# Fitting a helical minibinder to a CopG family regulator

How can rigid helices grip a surface made largely of loops? The site on this bacterial CopG family transcriptional regulator mixes polar side chains, exposed backbone and small greasy patches. A binder must cover the patches while supplying partners for the polar groups it shields from water. Every structure and binding effect described here is computed, not measured.

Target: MNRRTFCLATAVALVGLPLAAHAETLHATLYKNPQCSCCEGYAAYLRNNGFEVDVKATNDLAQISLKTGVPANLQGCHTMFIDGYVVDGHVPVKTLRKLLTEKPAIAGITLPGMPTGSPGMVGKKKGPFTIYAITKDRTAPTVYATE

Starting 94-residue minibinder: GEEEAEREFEEILKKLPPEKRKFLLEQVEWTFKQIELYKELGLSREELEQKVESFSNMVAQDLYKEHKPEDLEKLMEMFYKITMRYLKKLMAEQ

Computed backbone of the complex, before any changes:
Amino acid sequence: MNRRTFCLATAVALVGLPLAAHAETLHATLYKNPQCSCCEGYAAYLRNNGFEVDVKATNDLAQISLKTGVPANLQGCHTMFIDGYVVDGHVPVKTLRKLLTEKPAIAGITLPGMPTGSPGMVGKKKGPFTIYAITKDRTAPTVYATE
Amino acid sequence: GEEEAEREFEEILKKLPPEKRKFLLEQVEWTFKQIELYKELGLSREELEQKVESFSNMVAQDLYKEHKPEDLEKLMEMFYKITMRYLKKLMAEQ
């Protein structure tokens, strides 16, 4: 008389399978300083969230970021190119997906520095992350998101 | 002051195993090059100080990855002092 309960439990267990057909596989190219292990941590974080990330070490990172329109004072430790956008620094995946869904008419986004507790960084988060939008015409950066 | 910080740093370096000494010196040298680069890109002193903090976070993470935390706070304090002294020197040469 209790075979229905067993079937229900089995059906619930199958719900845990990922819907891989629903996931977008976006390819990113991430430029980092050769010494930056936190950038490898960020790449791993994105890979665990369904992105393909190609990591390239370079000694010219600040110039690469500057050429994309990210001001020097707002640069993080890596510059990533994805879907026609620049994404500088340890931007959380929630904000990255927001960017890729909204597709705003901007050059990209940046989380300045290497804040503790950001994806790929150890330590405690010490306040909200302010992520700035960067435009091609070099207008003053605006807040894109706060995490 | 600042001469005392350099002597203290050199004393700590002498006590380190050769591999750790080399690693720490490489991080200092790399950080000095980054400060110079950003200064030439036009960052203000305050903005360069923010960069020093960011680079210190990165160096601390790299040192922690080696799983030897017993001297980490002391080493990071020395790294920060040496880096800030270099920044002050570089800005004074303008």
């Amino acid at each position: 008389m209790n075979r229905r309960t067993f079937c229900l439990a089995t059906a619930v267990a199958l719900v845990g399978l990922p819907l891989a057909a629903h996931a977008e596989t976006l390819h990113a190219t991430l430029y980092k300083n050769p010494q930056c292990s936190c950038c490898e941590g960020y790449a791993a974080y994105l890979r665990n969230n369904g992105f393909e990330v190609d990591v390239k070490a370079t000694n010219d990172l600040a110039q690469i970021s500057l050429k994309t329109g990210v001001p020097a004072n707002l640069q993080g430790c890596h510059t990533m190119f994805i879907d026609g956008y620049v994404v500088d620094g340890h931007v959380p995946v929630k904000t990255l997906r927001k960017l890729l869904t909204e597709k705003p008419a901007i050059a990209g986004i940046t989380l300045p520095g290497m804040p503790t507790g950001s994806p790929g960084m150890v330590g405690k988060k010490k306040g909200p992350f302010t992520i700035y939008a960067i435009t091609k015409d070099r207008t003053a950066p605006t807040v894109y998101a706060t995490e | 002051g600042e001469e005392e910080a350099e002597r203290e740093f050199e004393e700590i370096l002498k006590k380190l195993p050769p591999e750790k000494r080399k690693f720490l010196l490489e991080q200092v040298e790399w950080t000095f090059k980054q400060i110079e680069l950003y200064k030439e890109l036009g960052l203000s002193r305050e903005e360069l100080e923010q960069k020093v903090e960011s680079f210190s976070n990165m160096v601390a993470q790299d040192l922690y990855k080696e799983h030897k935390p017993e001297d980490l706070e002391k080493l990071m304090e020395m790294f920060y002092k040496i880096t800030m002294r270099y920044l002050k020197k570089l800005m004074a040469e303008q």

Each round alters the parent sequence, the best design so far. Swapped residues always belong to the binder, and the residues they contact belong to the target.

## Polar edges of the site

Round 1 makes E47D/K51Y on helix 3. Glu47 hydrogen-bonds to the target's Asn73, and Lys51 to the backbone of Ala72 and Gln75. In a word, the prediction is worse, and by far. No reliable bound arrangement emerges. Aspartate may fall short of Asn73, and tyrosine is a poor substitute for a flexible amine that can reach backbone carbonyls.

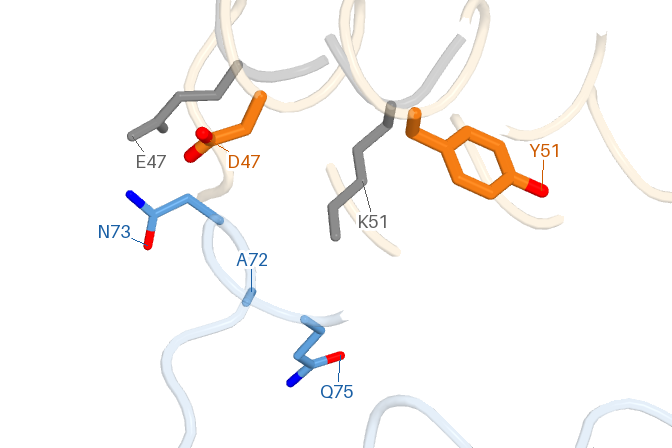
E47D/K51Y laid onto the parent's pose near Ala72, Asn73 and Gln75, with old side chains gray, new ones orange and target residues blue. The close-ups each come from a single predicted structure, whose polar contacts are dashed; the discussion ignores those that don't recur across predictions.

Round 2 makes W30F/Q61D. On helix 2, Trp30 rests against Asn33 and hydrogen-bonds to Gln35. On helix 3, Gln61 touches Cys38 and Met121 and bonds to the backbone of Gly120 and Val122. The pair is expected to improve binding and is carried forward. Phe30 keeps the packing without the hydrogen bond. Asp61 retains Met121 and Val122, while the binder's Tyr64 and Lys65 now meet Val122 and Lys65 takes over the Gly120 bond. The shorter side chain may let its neighbors approach the loop.

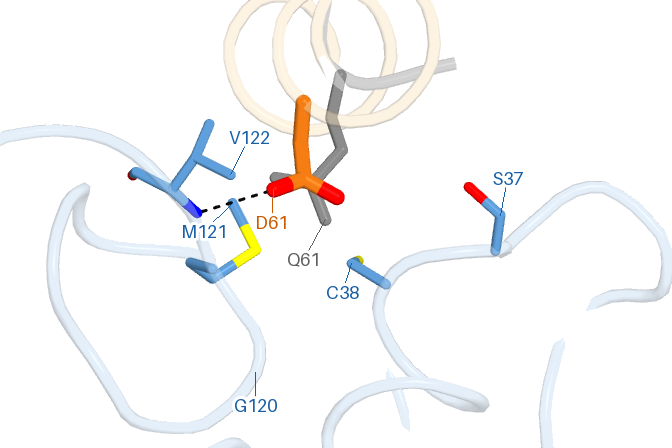
Q61D beside the target's Ser37, Cys38, Gly120, Met121 and Val122.

## The patch around Ala62 and Ala72

Round 3 makes L37V/L43E. Leu37 on helix 2 lies against Ala62, and Leu43 in the following loop against Ala72. Introducing these swaps is predicted to lower binding sharply. Val37 only grazes Ala62, though Glu43 still meets Ala72. The binder's Leu41 also loses Leu66, and its Ser54 loses Gly113. Shorter reach and a charge beside a methyl group could both loosen the fit.

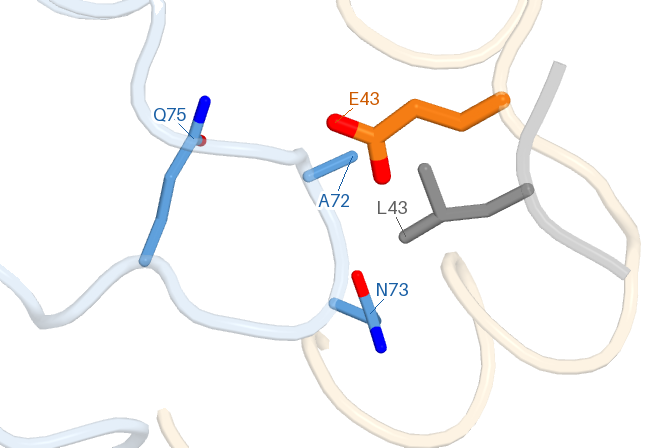
L43E beside the target's Ala72, Asn73 and Gln75.

Round 4 makes L37N/Y38F. Next to Leu37 and its Ala62 contact, Tyr38 covers Ala62 and Ala72 and hydrogen-bonds to Gln75. The computed verdict is greatly reduced binding. Neither new residue holds a lasting contact, and Leu41 again leaves Leu66. Tyrosine's hydroxyl may position its ring, although the polar Asn37 could share responsibility.

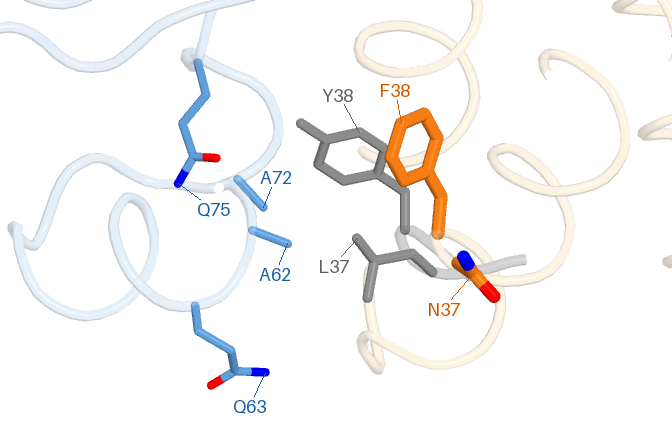
L37N/Y38F near the target's Ala62, Gln63, Ala72 and Gln75.

Round 5 makes L37I/L43A, revisiting the leucines on Ala62 and Ala72. The model says this weakens the interface. Ile37 scarcely reaches Ala62, and Ala43 has no regular partner. Both remain nonpolar, suggesting that shape and length matter here too.

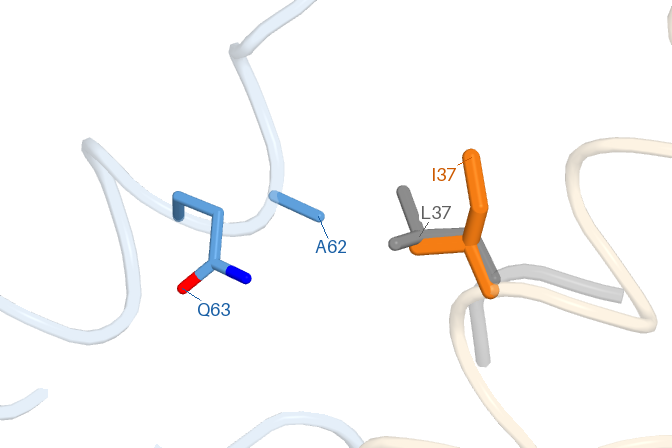
L37I near the target's Ala62 and Gln63.

## Around Gln35 and the neighboring loops

Round 6 makes Q27K/V59L. Gln27 on helix 2 brushes Gln35, while Val59 on helix 3 has no lasting target contact. The pair seems to help predicted binding and enters the parent sequence. Lys27 hydrogen-bonds to Ser37 and the Gln35 backbone, plausibly because its long arm delivers a donor to their oxygens. Leu59 still has no target partner, so any contribution is probably indirect. The gain comes even as the binder's Leu37 loses Ala62 and its Met58 loses Cys38.

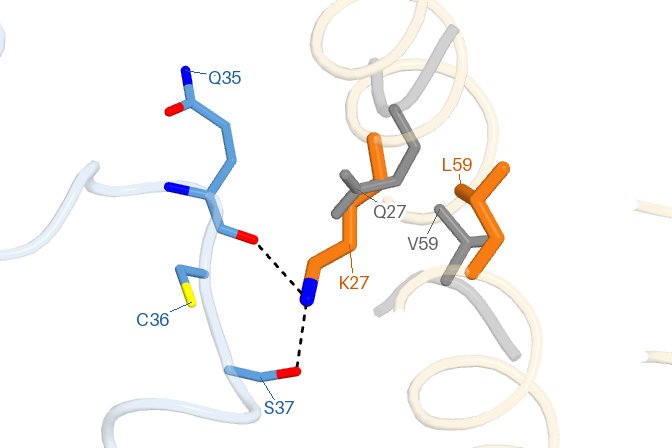
Q27K/V59L with the target's Gln35, Cys36 and Ser37.

Round 7 makes Q34N/Y38K on helix 2. Gln34 skims Asn33, and Tyr38 engages Ala72 and Gln75. The predicted result, put briefly, is much worse. Asn34 falls out of contact, while Lys38 bonds to Gln75 but leaves Ala72 uncovered. A hydrogen bond alone appears not to replace what tyrosine offers.

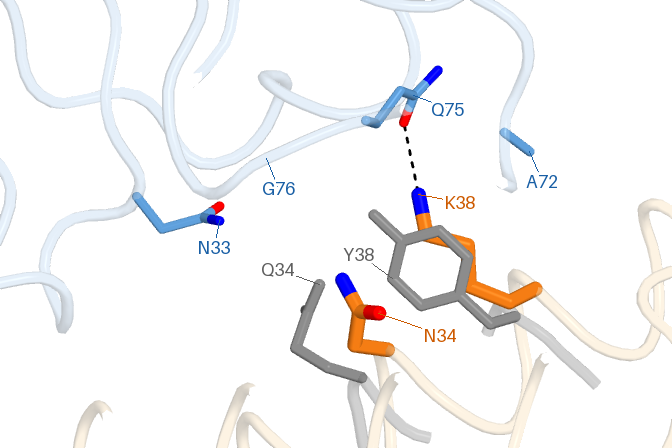
Q34N/Y38K near the target's Asn33, Ala72, Gln75 and Gly76.

Round 8 makes K27Q/D61N. Lys27 bonds to Gln35 and Ser37, and Asp61 sits against Met121 and Val122. These swaps are expected to weaken binding. Gln27 merely brushes Gln35. Asn61 adds Cys38 and the Gly120 backbone, but the binder's Lys65 loses both Gly120 and Val122. The neutral amide may compete with Lys65 where a carboxylate could hold it in place, though the loss of Lys27 may matter as much.

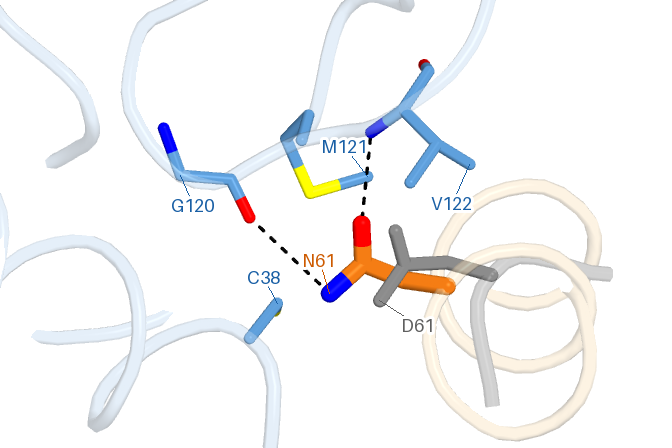
D61N beside the target's Cys38, Gly120, Met121 and Val122.

Round 9 makes K27R/K51I/F55Y/L72Q. Lys27 holds Gln35 and Ser37, and Lys51 the backbone of Ala72 and Gln75. Phe55 on helix 3 meets Met114, and Leu72 on helix 4 meets Val122. Introducing all four should, by the model's estimate, lower binding steeply. Arg27 keeps only the Gln35 bond, Ile51 disengages, and Gln72 just grazes Gly123, while Tyr55 stays on Met114. Isoleucine's side chain cannot donate hydrogen bonds, making it a likely contributor among several.

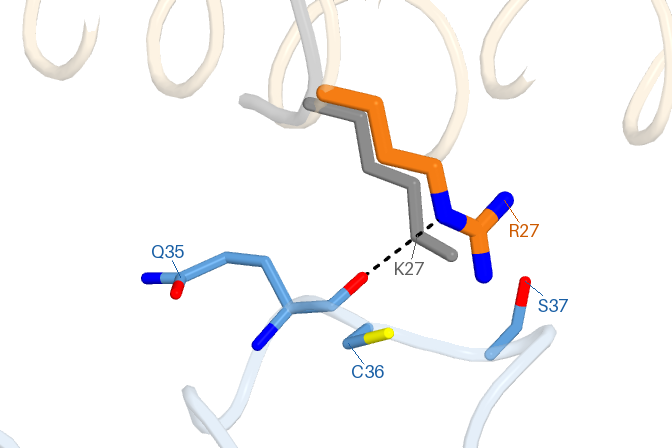
K27R beside the target's Gln35, Cys36 and Ser37.

## The face of helix 2 and its neighbors

Round 10 makes F30W/Y38L/E47Q/M76I. Phe30 covers Asn33 and Gln35, Tyr38 engages Ala72 and Gln75, Glu47 bonds to Asn73, and Met76 on helix 4 touches Thr116. The modelled verdict is severely reduced binding. Trp30 keeps only Asn33, Leu38 hardly reaches Ala72, and Gln47 touches Asn73 without bonding. Ile76 drops out of contact, and the binder's Phe55 loses Met114. The damage probably accumulates across the site.

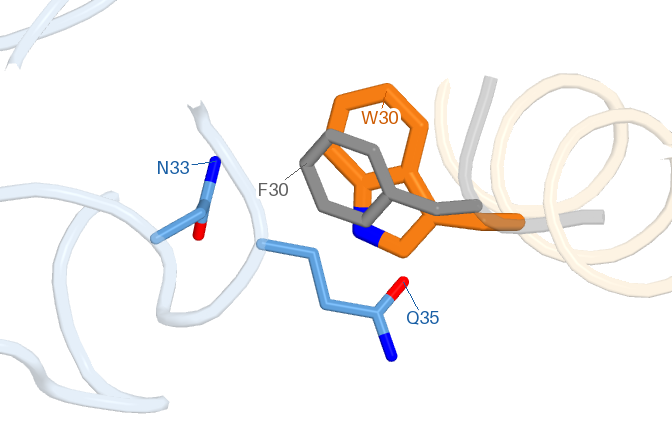
F30W beside the target's Asn33 and Gln35.

Round 11 makes F30M/Q34R/Y38R/L41F along helix 2. Phe30 and Tyr38 have the same partners as before, while Gln34 lightly touches Asn33 and Leu41 lightly touches Ala72. The model says the interface weakens drastically. It cannot place the binder with confidence, so no new contacts can be read. Trading two established rings for flexible chains while adding two positive charges may disrupt this face.

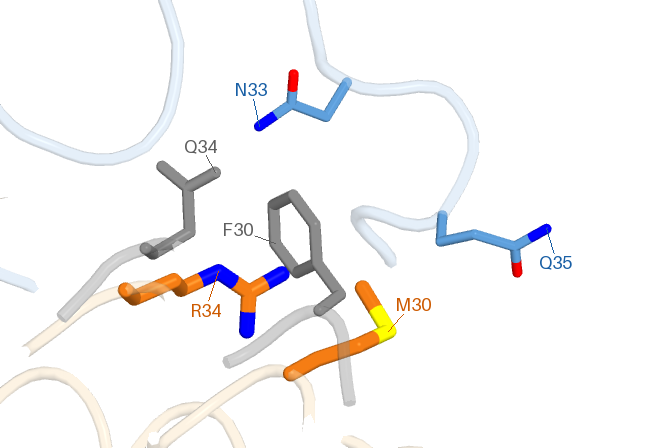
F30M/Q34R with the target's Asn33 and Gln35.

Round 12 makes K27L/Y38K, replacing the partner of Gln35 and Ser37 and the partner of Ala72 and Gln75. The pair seems to hurt predicted binding badly. Again no dependable pose appears. Leucine cannot make the side-chain bonds of Lys27, and lysine lacks tyrosine's broad ring, so helix 2 may lose its hold at two separate points.

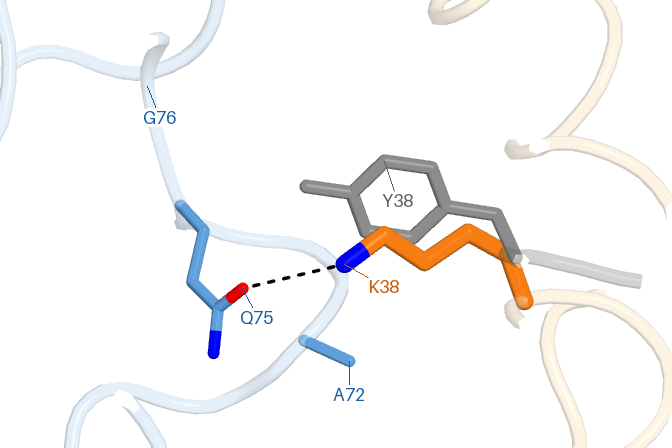
Y38K with the target's Ala72, Gln75 and Gly76.

## From Leu66 to Val122

Round 13 makes L41Y/S44T/F55Y/M76Q. Leu41 grazes Ala72, the loop residue Ser44 has no regular target partner, Phe55 meets Met114, and Met76 meets Thr116. In a word, the prediction is better, and all four swaps join the parent sequence. Tyr41 spans Leu66 and Ala72, and Gln76 hydrogen-bonds to Thr116, although the binder's Asn57 stops packing there. Tyr55 keeps Met114, and Thr44 remains uninvolved. Wider coverage of the greasy patch and a polar partner for threonine are plausible reasons, but neither is tested alone.

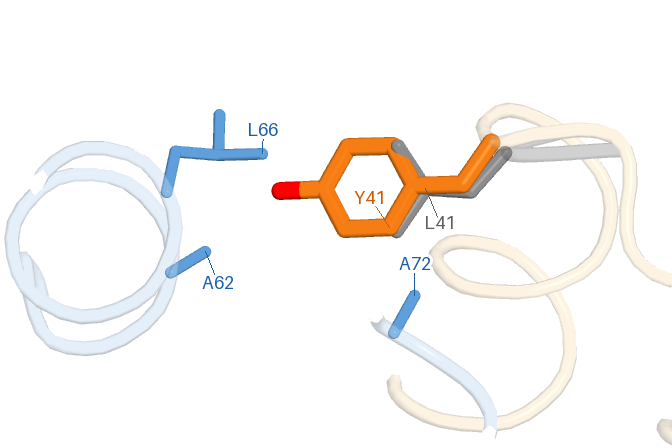
L41Y beside the target's Ala62, Leu66 and Ala72.

Round 14 makes F30W/Y41A/L59A/D61S. Phe30 covers Asn33 and Gln35, Tyr41 covers Leu66 and Ala72, Leu59 has no target partner, and Asp61 holds Met121 and Val122. The set is expected to weaken binding greatly. Trp30 loses Gln35, neither alanine holds the target, and Ser61 keeps Met121 and the Val122 backbone bond. The binder's Lys27 and Asp62 pick up backbone bonds, but Asp62 gives up its earlier Ser37 bond, and Leu72 and Gln76 lose their partners. Removing so much bulk probably shifts the fit.

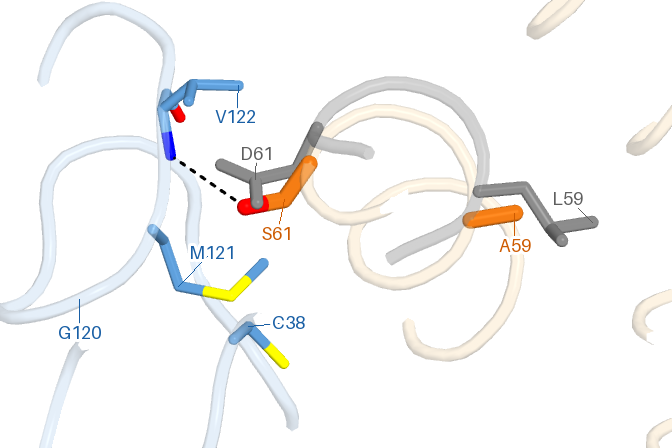
L59A/D61S with the target's Cys38, Gly120, Met121 and Val122.

Round 15 makes F30W/Y41Q/E47Q/D61S. Phe30, Tyr41 and Asp61 begin with those same contacts, and Glu47 with its bond to Asn73. Introducing these swaps is predicted to lower binding. Trp30 bonds to Gln35, but Gln41 only skims Ala72, Gln47 loses the Asn73 bond, and Ser61 keeps just its Val122 backbone bond. The binder's Leu43 also leaves Ala72. Thinner packing likely outweighs the added bond.

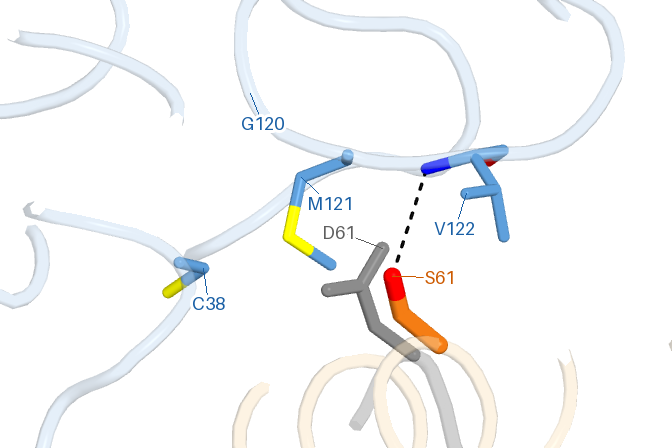
D61S beside the target's Cys38, Gly120, Met121 and Val122.

## The whole interface

The best design comes from round 13 and carries Q27K/W30F/L41Y/S44T/F55Y/V59L/Q61D/M76Q. It is predicted to bind far better than the starting design, with a confidently modelled interface.

Its sequence: GEEEAEREFEEILKKLPPEKRKFLLEKVEFTFKQIELYKEYGLTREELEQKVESYSNMLADDLYKEHKPEDLEKLQEMFYKITMRYLKKLMAEQ

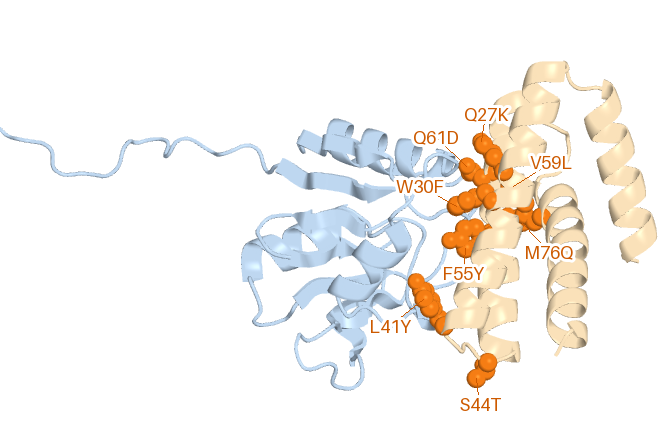
The final complex, with the target pale blue, the binder pale orange and side chains that differ from the start as orange spheres.

The predictions favor broad cover for the target's Leu66 and Ala72, supplied by the binder's Tyr38, Tyr41 and Leu43. Tyr38 also bonds to Gln75, and every variant replacing it fares far worse, though always with other swaps present. Beside this patch, they favor long, charged side chains: Glu47 for Asn73 and Lys51 for exposed backbone.

Across the site, the favored design places a ring at position 55 and Met58 against the target's Met114, and Gln76 beside Thr116. A short acid at 61 accompanies Tyr64, Lys65 and Leu72 around Val122. Phe30 covers Asn33 and Gln35, while Asp62 bonds to Ser37. Lysine is preferred at 27, although it is not among the best design's steady contacts.

The predictions argue against small or flexible polar replacements at 38, 41 and 43, against losing the amine at 51, and against shortening or neutralizing Glu47. Because swaps come in groups, these preferences are inferences, and they caution against judging a side chain by its own contacts without checking what its neighbors lose.